# Shaping a nanobody against a DUF3006 protein

A lone tryptophan sits among the β-strands of the binding site on the target, a DUF3006 domain-containing protein from Oscillospiraceae. All structures and outcomes here are computed predictions, plausible but unverified by measurement.

Target: MYRYIVDRIEGRFAVIEGENGEISGVELARLPQGISEGSVVVHHIGEWSVDVEETEARRARMRERLRRLTKGTEE

Starting nanobody: QVQLVESGGGLVQPGGSLRLSCAASGFTFSDYYMTWVRQAPGKGPEWIATIETGGTAYYADSTKGRFTISRDNAKNTLYLQMTSLKPEDTALYYCARSERSGEFIFLLIYRGPGTQVTVSS

Modelled complex:
Amino acid sequence: MYRYIVDRIEGRFAVIEGENGEISGVELARLPQGISEGSVVVHHIGEWSVDVEETEARRARMRERLRRLTKGTEE
Amino acid sequence: QVQLVESGGGLVQPGGSLRLSCAASGFTFSDYYMTWVRQAPGKGPEWIATIETGGTAYYADSTKGRFTISRDNAKNTLYLQMTSLKPEDTALYYCARSERSGEFIFLLIYRGPGTQVTVSS
């Protein structure tokens, strides 16, 4: 079971980043519907799925990091 | 053993052109998709272009219209023709071979050491 982050979508395929920072490309049609940049996808024995919990956890971490960097700006 | 060796990099002025080559050996070149990737200092790898076994090509938006990927299966060689070069194109450029399976369009498991392109006036 391998976990990837969708780095970007380039026409017919997604560029994804693996655990060691290596990039690869997968046809968009093979990935689950509704993915976007920042989605966490899992590949296991030729099947792709979305790790919804890790996707949301990563997005939450990014929002917190951005909030701290903007110093004293409240939403 | 799989071997990929890039060449053709160098120093070029903005607006210039350059052609990169990637010599492949140790595998049946015509059976694999091939990919160009670049990495600028302090940045992660950036996908540039991929070419299928039959010649169909895909390009990143950042280089579309300026770069052309091609292959010569008889010579086991991959090419990247670059035109209208800009300082932001400065990077180490390397080629990579796909997996043999159809699961991935490209993988960076097998890649060369890269060739440096520097765009500066």

Numbering runs sequentially along each chain, without an antibody scheme. Mutations are always in the binder, in its CDR3 loop unless noted. Each variant is compared with the parent sequence, the best design so far.

## Variant 1

Glu103 hydrogen-bonds to target His43, Phe104 rests against target Ser24, Val26 and Trp48, and Ile105 lies along target Phe13 and Gly25 to Glu27. What happens with leucine, histidine and lysine in their respective places?

Result: Predicted affinity is lower. No reliable pose emerges, perhaps because two hydrophobic contacts turn polar.

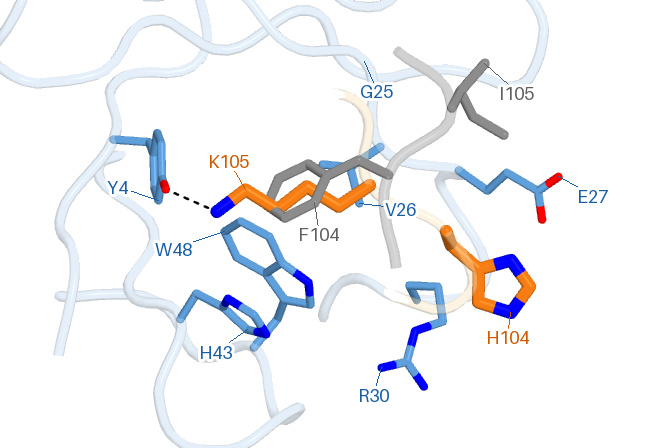
Histidine and lysine in place of Phe104 and Ile105 near target Val26 and Trp48, with old side chains gray, new ones orange and target residues blue. In every panel, a dashed line is a polar contact in that particular model; the text counts only contacts that most of the models share.

## Variant 2

What about glutamine in place of Ile105 alone, beside target Phe13?

Result: This is expected to be a weaker binder. Its placement is uncertain, but a polar amide probably suits the aromatic neighbour poorly.

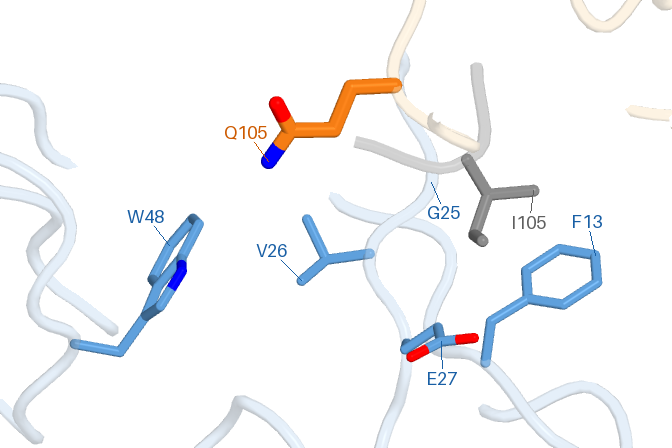
Glutamine in place of Ile105, overlaid on the parent pose near target Phe13 and Glu27.

## Variant 3

Phe106 covers target Phe13, Val15 and Ile23 to Gly25. How does tryptophan fare there, with threonine in place of Phe104?

Result: The pair is predicted to diminish binding. Without a dependable pose, a mismatch in size at either position is only a guess.

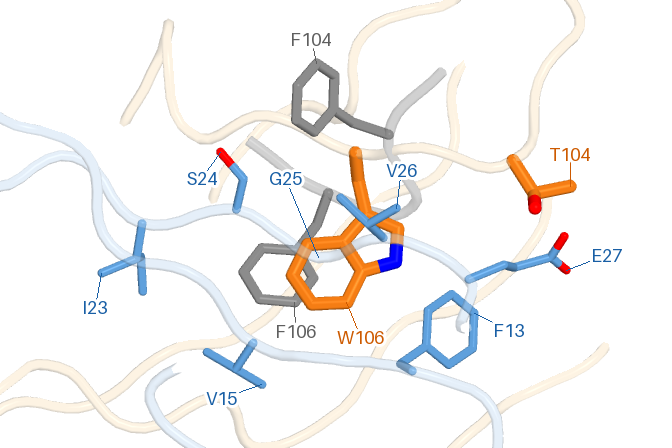
Tryptophan and threonine in place of Phe106 and Phe104, near target Phe13 and Val26.

## Variant 4

Leu108, like Phe106, touches target Ile23. What follows from asparagine, methionine and alanine in place of Phe104, Phe106 and Leu108?

Result: The variant is predicted to bind more weakly. It finds no clear pose, possibly for lack of hydrophobic surface.

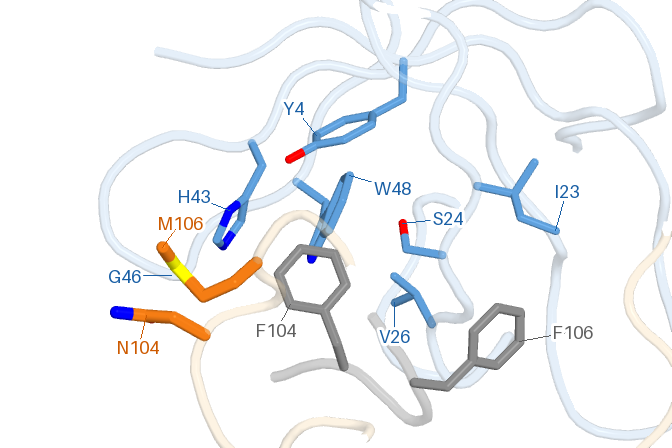
Asparagine and methionine in place of Phe104 and Phe106, overlaid on the parent pose near target Ile23 and Trp48.

## Variant 5

Next to target Val26 and Trp48, what does aspartate do in place of Phe104?

Result: The modelled interface deteriorates. The new contacts are uncertain, but this nonpolar patch likely prefers a ring to a small charged group.

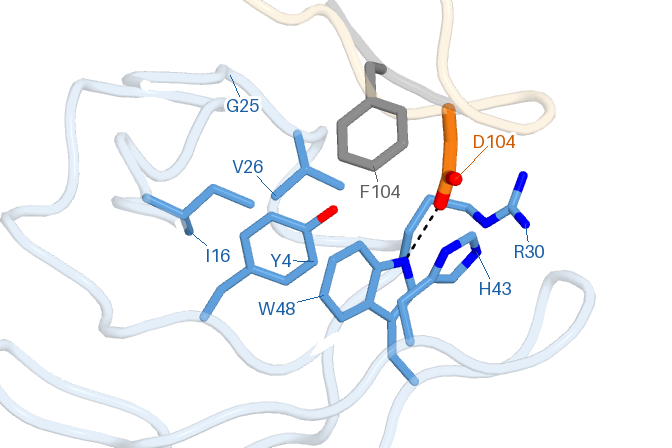
Aspartate in place of Phe104, near target Val26 and Trp48.

## Variant 6

Glu103 reaches target His43, and Leu107 leans on target Ser24. What happens with aspartate in place of Glu103 and lysine in place of Leu107?

Result: Predicted affinity is much higher, and this becomes the parent sequence. Asp103 forms a salt bridge with target Arg30 and a hydrogen bond to Trp48, while Lys107 only grazes the target. The shorter acid plausibly fits better, though neither mutation is tested alone.

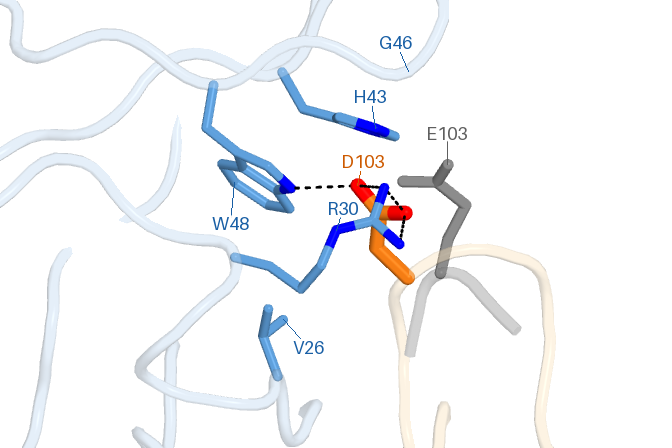
Aspartate in place of Glu103, near target Arg30 and Trp48.

## Variant 7

Asp103 pairs with target Arg30, and Ile105 meets target Phe13, Val26 and Glu27. What if isoleucine and leucine take their respective places?

Result: A much weaker binder is expected. No pose is trustworthy, but isoleucine cannot form the salt bridge, which may contribute.

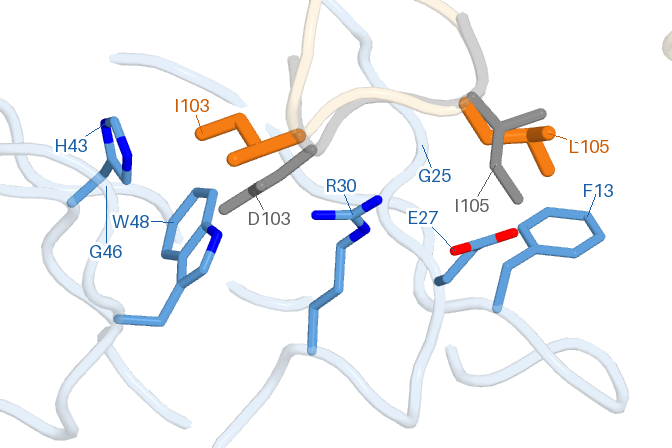
Isoleucine and leucine in place of Asp103 and Ile105, near target Arg30 and Phe13.

## Variant 8

Leu108 packs against target Ile23 and shares a backbone hydrogen bond with it, while Glu99 and Ser101 lack steady partners. What about glutamate in place of Leu108, with aspartate in place of both Glu99 and Ser101?

Result: The modelled interface improves, and all three mutations carry forward. Glu108 keeps the old contacts, touches target Glu22 and adds a hydrogen bond to the Ile23 backbone, a possible source of the gain. Neither aspartate steadily engages the target.

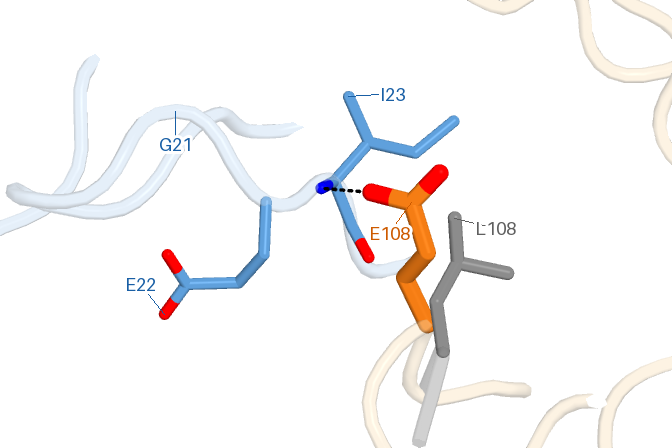
Glutamate in place of Leu108, near target Glu22 and Ile23.

## Variant 9

Phe106 and Glu108 together span target Glu22 to Gly25. What follows from asparagine in place of Phe106 and leucine in place of Glu108?

Result: Predicted affinity is far lower, with no reliable pose. Earlier designs accommodate Leu108, so suspicion falls on the missing ring.

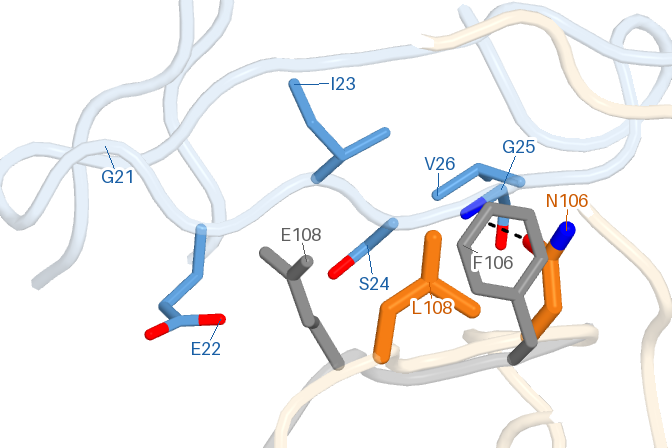
Asparagine and leucine in place of Phe106 and Glu108, near target Ile23 and Gly25.

## Variant 10

Ile105 now contacts target Phe13, Gly25 and Val26. How does methionine fare in its place?

Result: Predicted affinity is about the same, and the parent sequence stays. Met105 touches target Phe13 and Glu27 and keeps the backbone hydrogen bond with Gly25. Contacts gained and lost elsewhere may cancel.

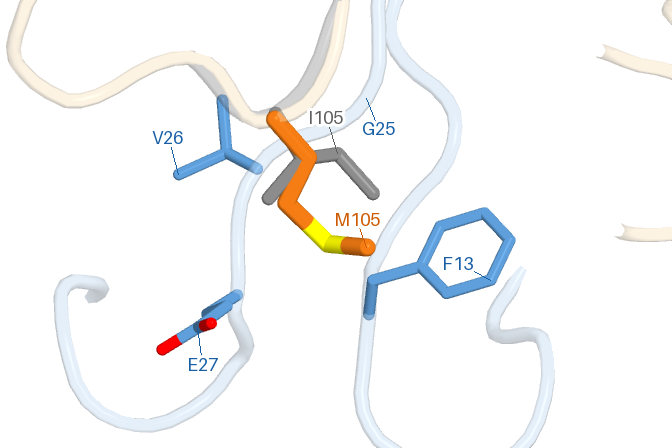
Methionine in place of Ile105, near target Phe13 and Glu27.

## Variant 11

Phe106 lies over target Ile23 to Gly25. What does tyrosine do in its place?

Result: One added hydroxyl is predicted to diminish binding sharply. The pose is unresolved, but the site may have no room or partner for a polar group.

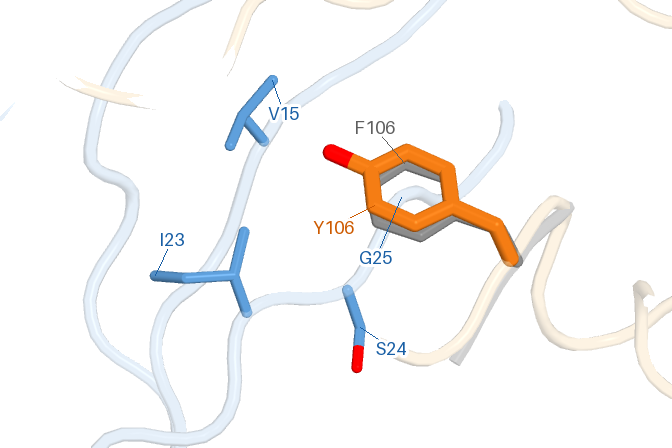
Tyrosine in place of Phe106, near target Val15 and Ile23.

## Variant 12

Asp103 pairs with target Arg30, Phe104 nestles among target Tyr4, Val26 and Trp48, and Lys107 brushes target Ser24. What if serine, leucine and glutamate take their respective places?

Result: The variant is predicted to bind far more weakly and has no convincing pose. Losing the salt bridge and the ring could both matter.

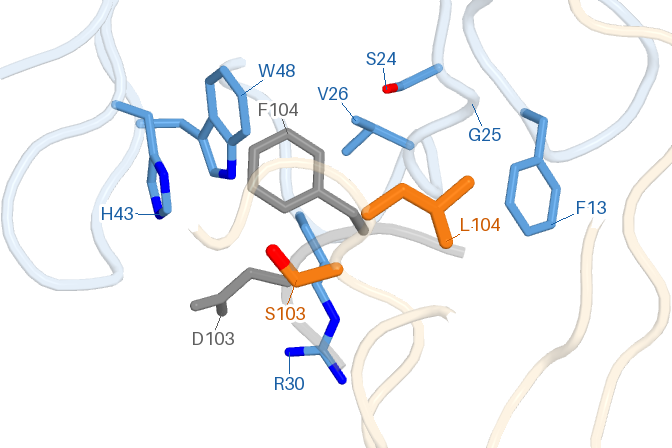
Serine and leucine in place of Asp103 and Phe104, near target Arg30 and Trp48.

## Variant 13

How does histidine fare in place of Phe106, over target Ile23 to Gly25?

Result: The modelled interface deteriorates greatly. The binder shifts, His106 keeps target Ser24 and Gly25 but loses Ile23, and binder Tyr58 leaves target Arg12. This ring is probably too small or too polar.

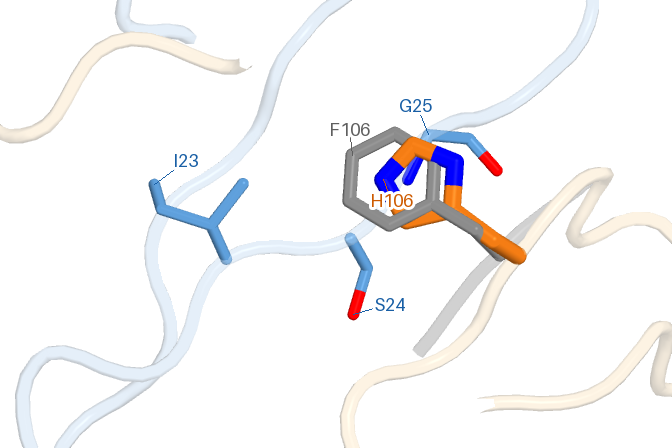
Histidine in place of Phe106, near target Ile23 to Gly25.

## Variant 14

Tyr58 in CDR2 hydrogen-bonds to target Arg12 and touches Phe13. What about tryptophan in its place, with serine in place of the salt-bridging Asp103?

Result: A weaker binder is expected. Trp58 touches target Arg12, Phe13 and Glu27 without the hydrogen bond, and Ser103 hardly reaches target Arg30. Either lost polar interaction could be responsible.

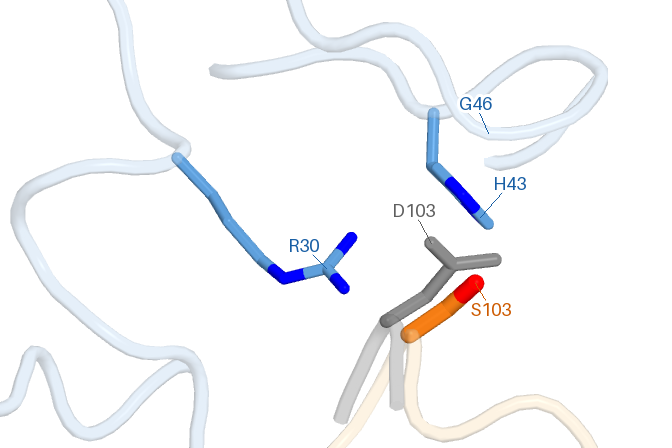
Serine in place of Asp103, near target Arg30 and His43.

## Variant 15

Asp99 has no lasting target contact. What happens with the original glutamate in its place?

Result: The mutation is predicted to boost binding and joins the parent sequence. Glu99 also lacks a steady partner, so direct contacts do not explain the gain. Elsewhere, binder Asp61 gains a backbone hydrogen bond to target Glu10, while binder Tyr58 loses target Arg12.

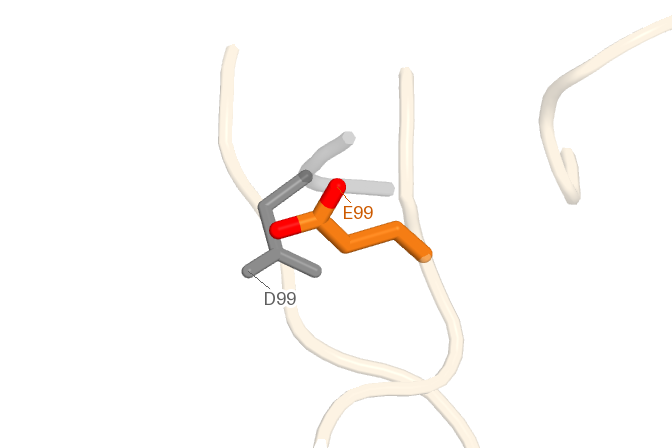
Glutamate in place of Asp99, with the old binder overlaid on the new pose and no target residue close enough to draw.

## Variant 16

Asp103 bonds to target Arg30 and Trp48, while Ile105 and Phe106 share target Phe13. What follows from isoleucine, leucine and tyrosine in their respective places?

Result: Predicted affinity is much lower. Leu105 and Tyr106 retain target Phe13 and Gly25, while Ile103 merely rests against target His43 and Trp48. The lost salt bridge and added hydroxyl are both likely costs.

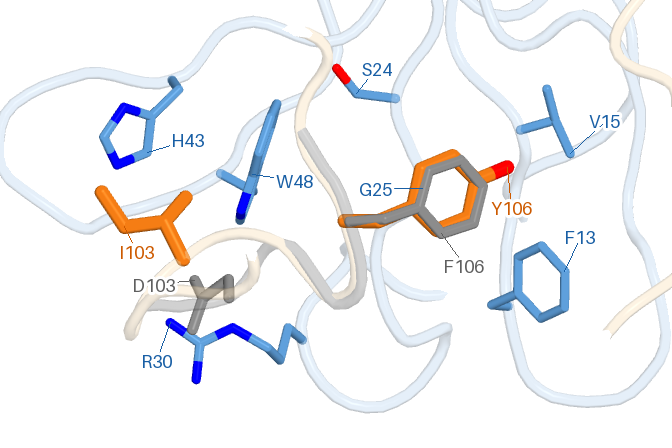
Isoleucine and tyrosine in place of Asp103 and Phe106, near target Arg30 and Phe13.

## Variant 17

Tyr58 in CDR2 touches target Phe13, and Phe104 meets target Tyr4, Ser24, Val26 and Trp48. What about threonine in place of Tyr58 and proline in place of Phe104?

Result: This variant is predicted to bind much more weakly. Thr58 touches target Arg12 and Phe13, but Pro104 keeps only target Ser24, suggesting that lost aromatic packing contributes.

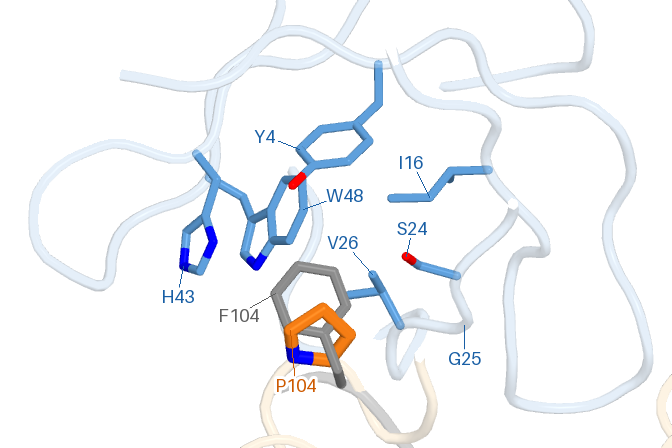
Proline in place of Phe104, near target Tyr4, Val26 and Trp48.

## What the target wants

Variant 15 is the best overall, carrying Asp101, Asp103, Lys107 and Glu108. It is predicted to bind far more tightly than the start, with moderate confidence in its modelled interface.

Final nanobody: QVQLVESGGGLVQPGGSLRLSCAASGFTFSDYYMTWVRQAPGKGPEWIATIETGGTAYYADSTKGRFTISRDNAKNTLYLQMTSLKPEDTALYYCARSERDGDFIFKEIYRGPGTQVTVSS

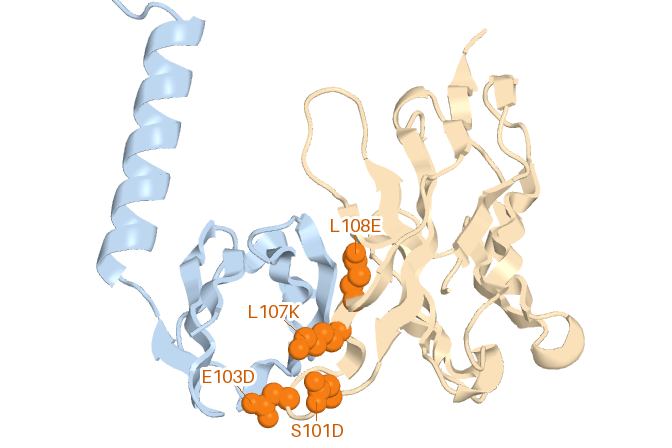
The final complex, with the target pale blue, the binder pale orange and side chains that differ from the start as orange spheres.

The predictions favor a CDR3 that runs along target Ile23 to Gly25, held by backbone hydrogen bonds from binder positions 105, 106 and 108. Binder framework residues Val37, Pro45 and Trp47 add packing around target Ile23.

The preferred side chains are a short acid at 103 for target Arg30 and Trp48, phenylalanine at both 104 and 106, and isoleucine or methionine at 105 beside target Phe13. Glutamate at 108 appears useful for bonding to the target backbone, although it, like Asp103, is never tested alone. The predictions argue against removing the acid at 103, shrinking Phe104, or putting polar groups at 104 to 106, even a single hydroxyl on Phe106.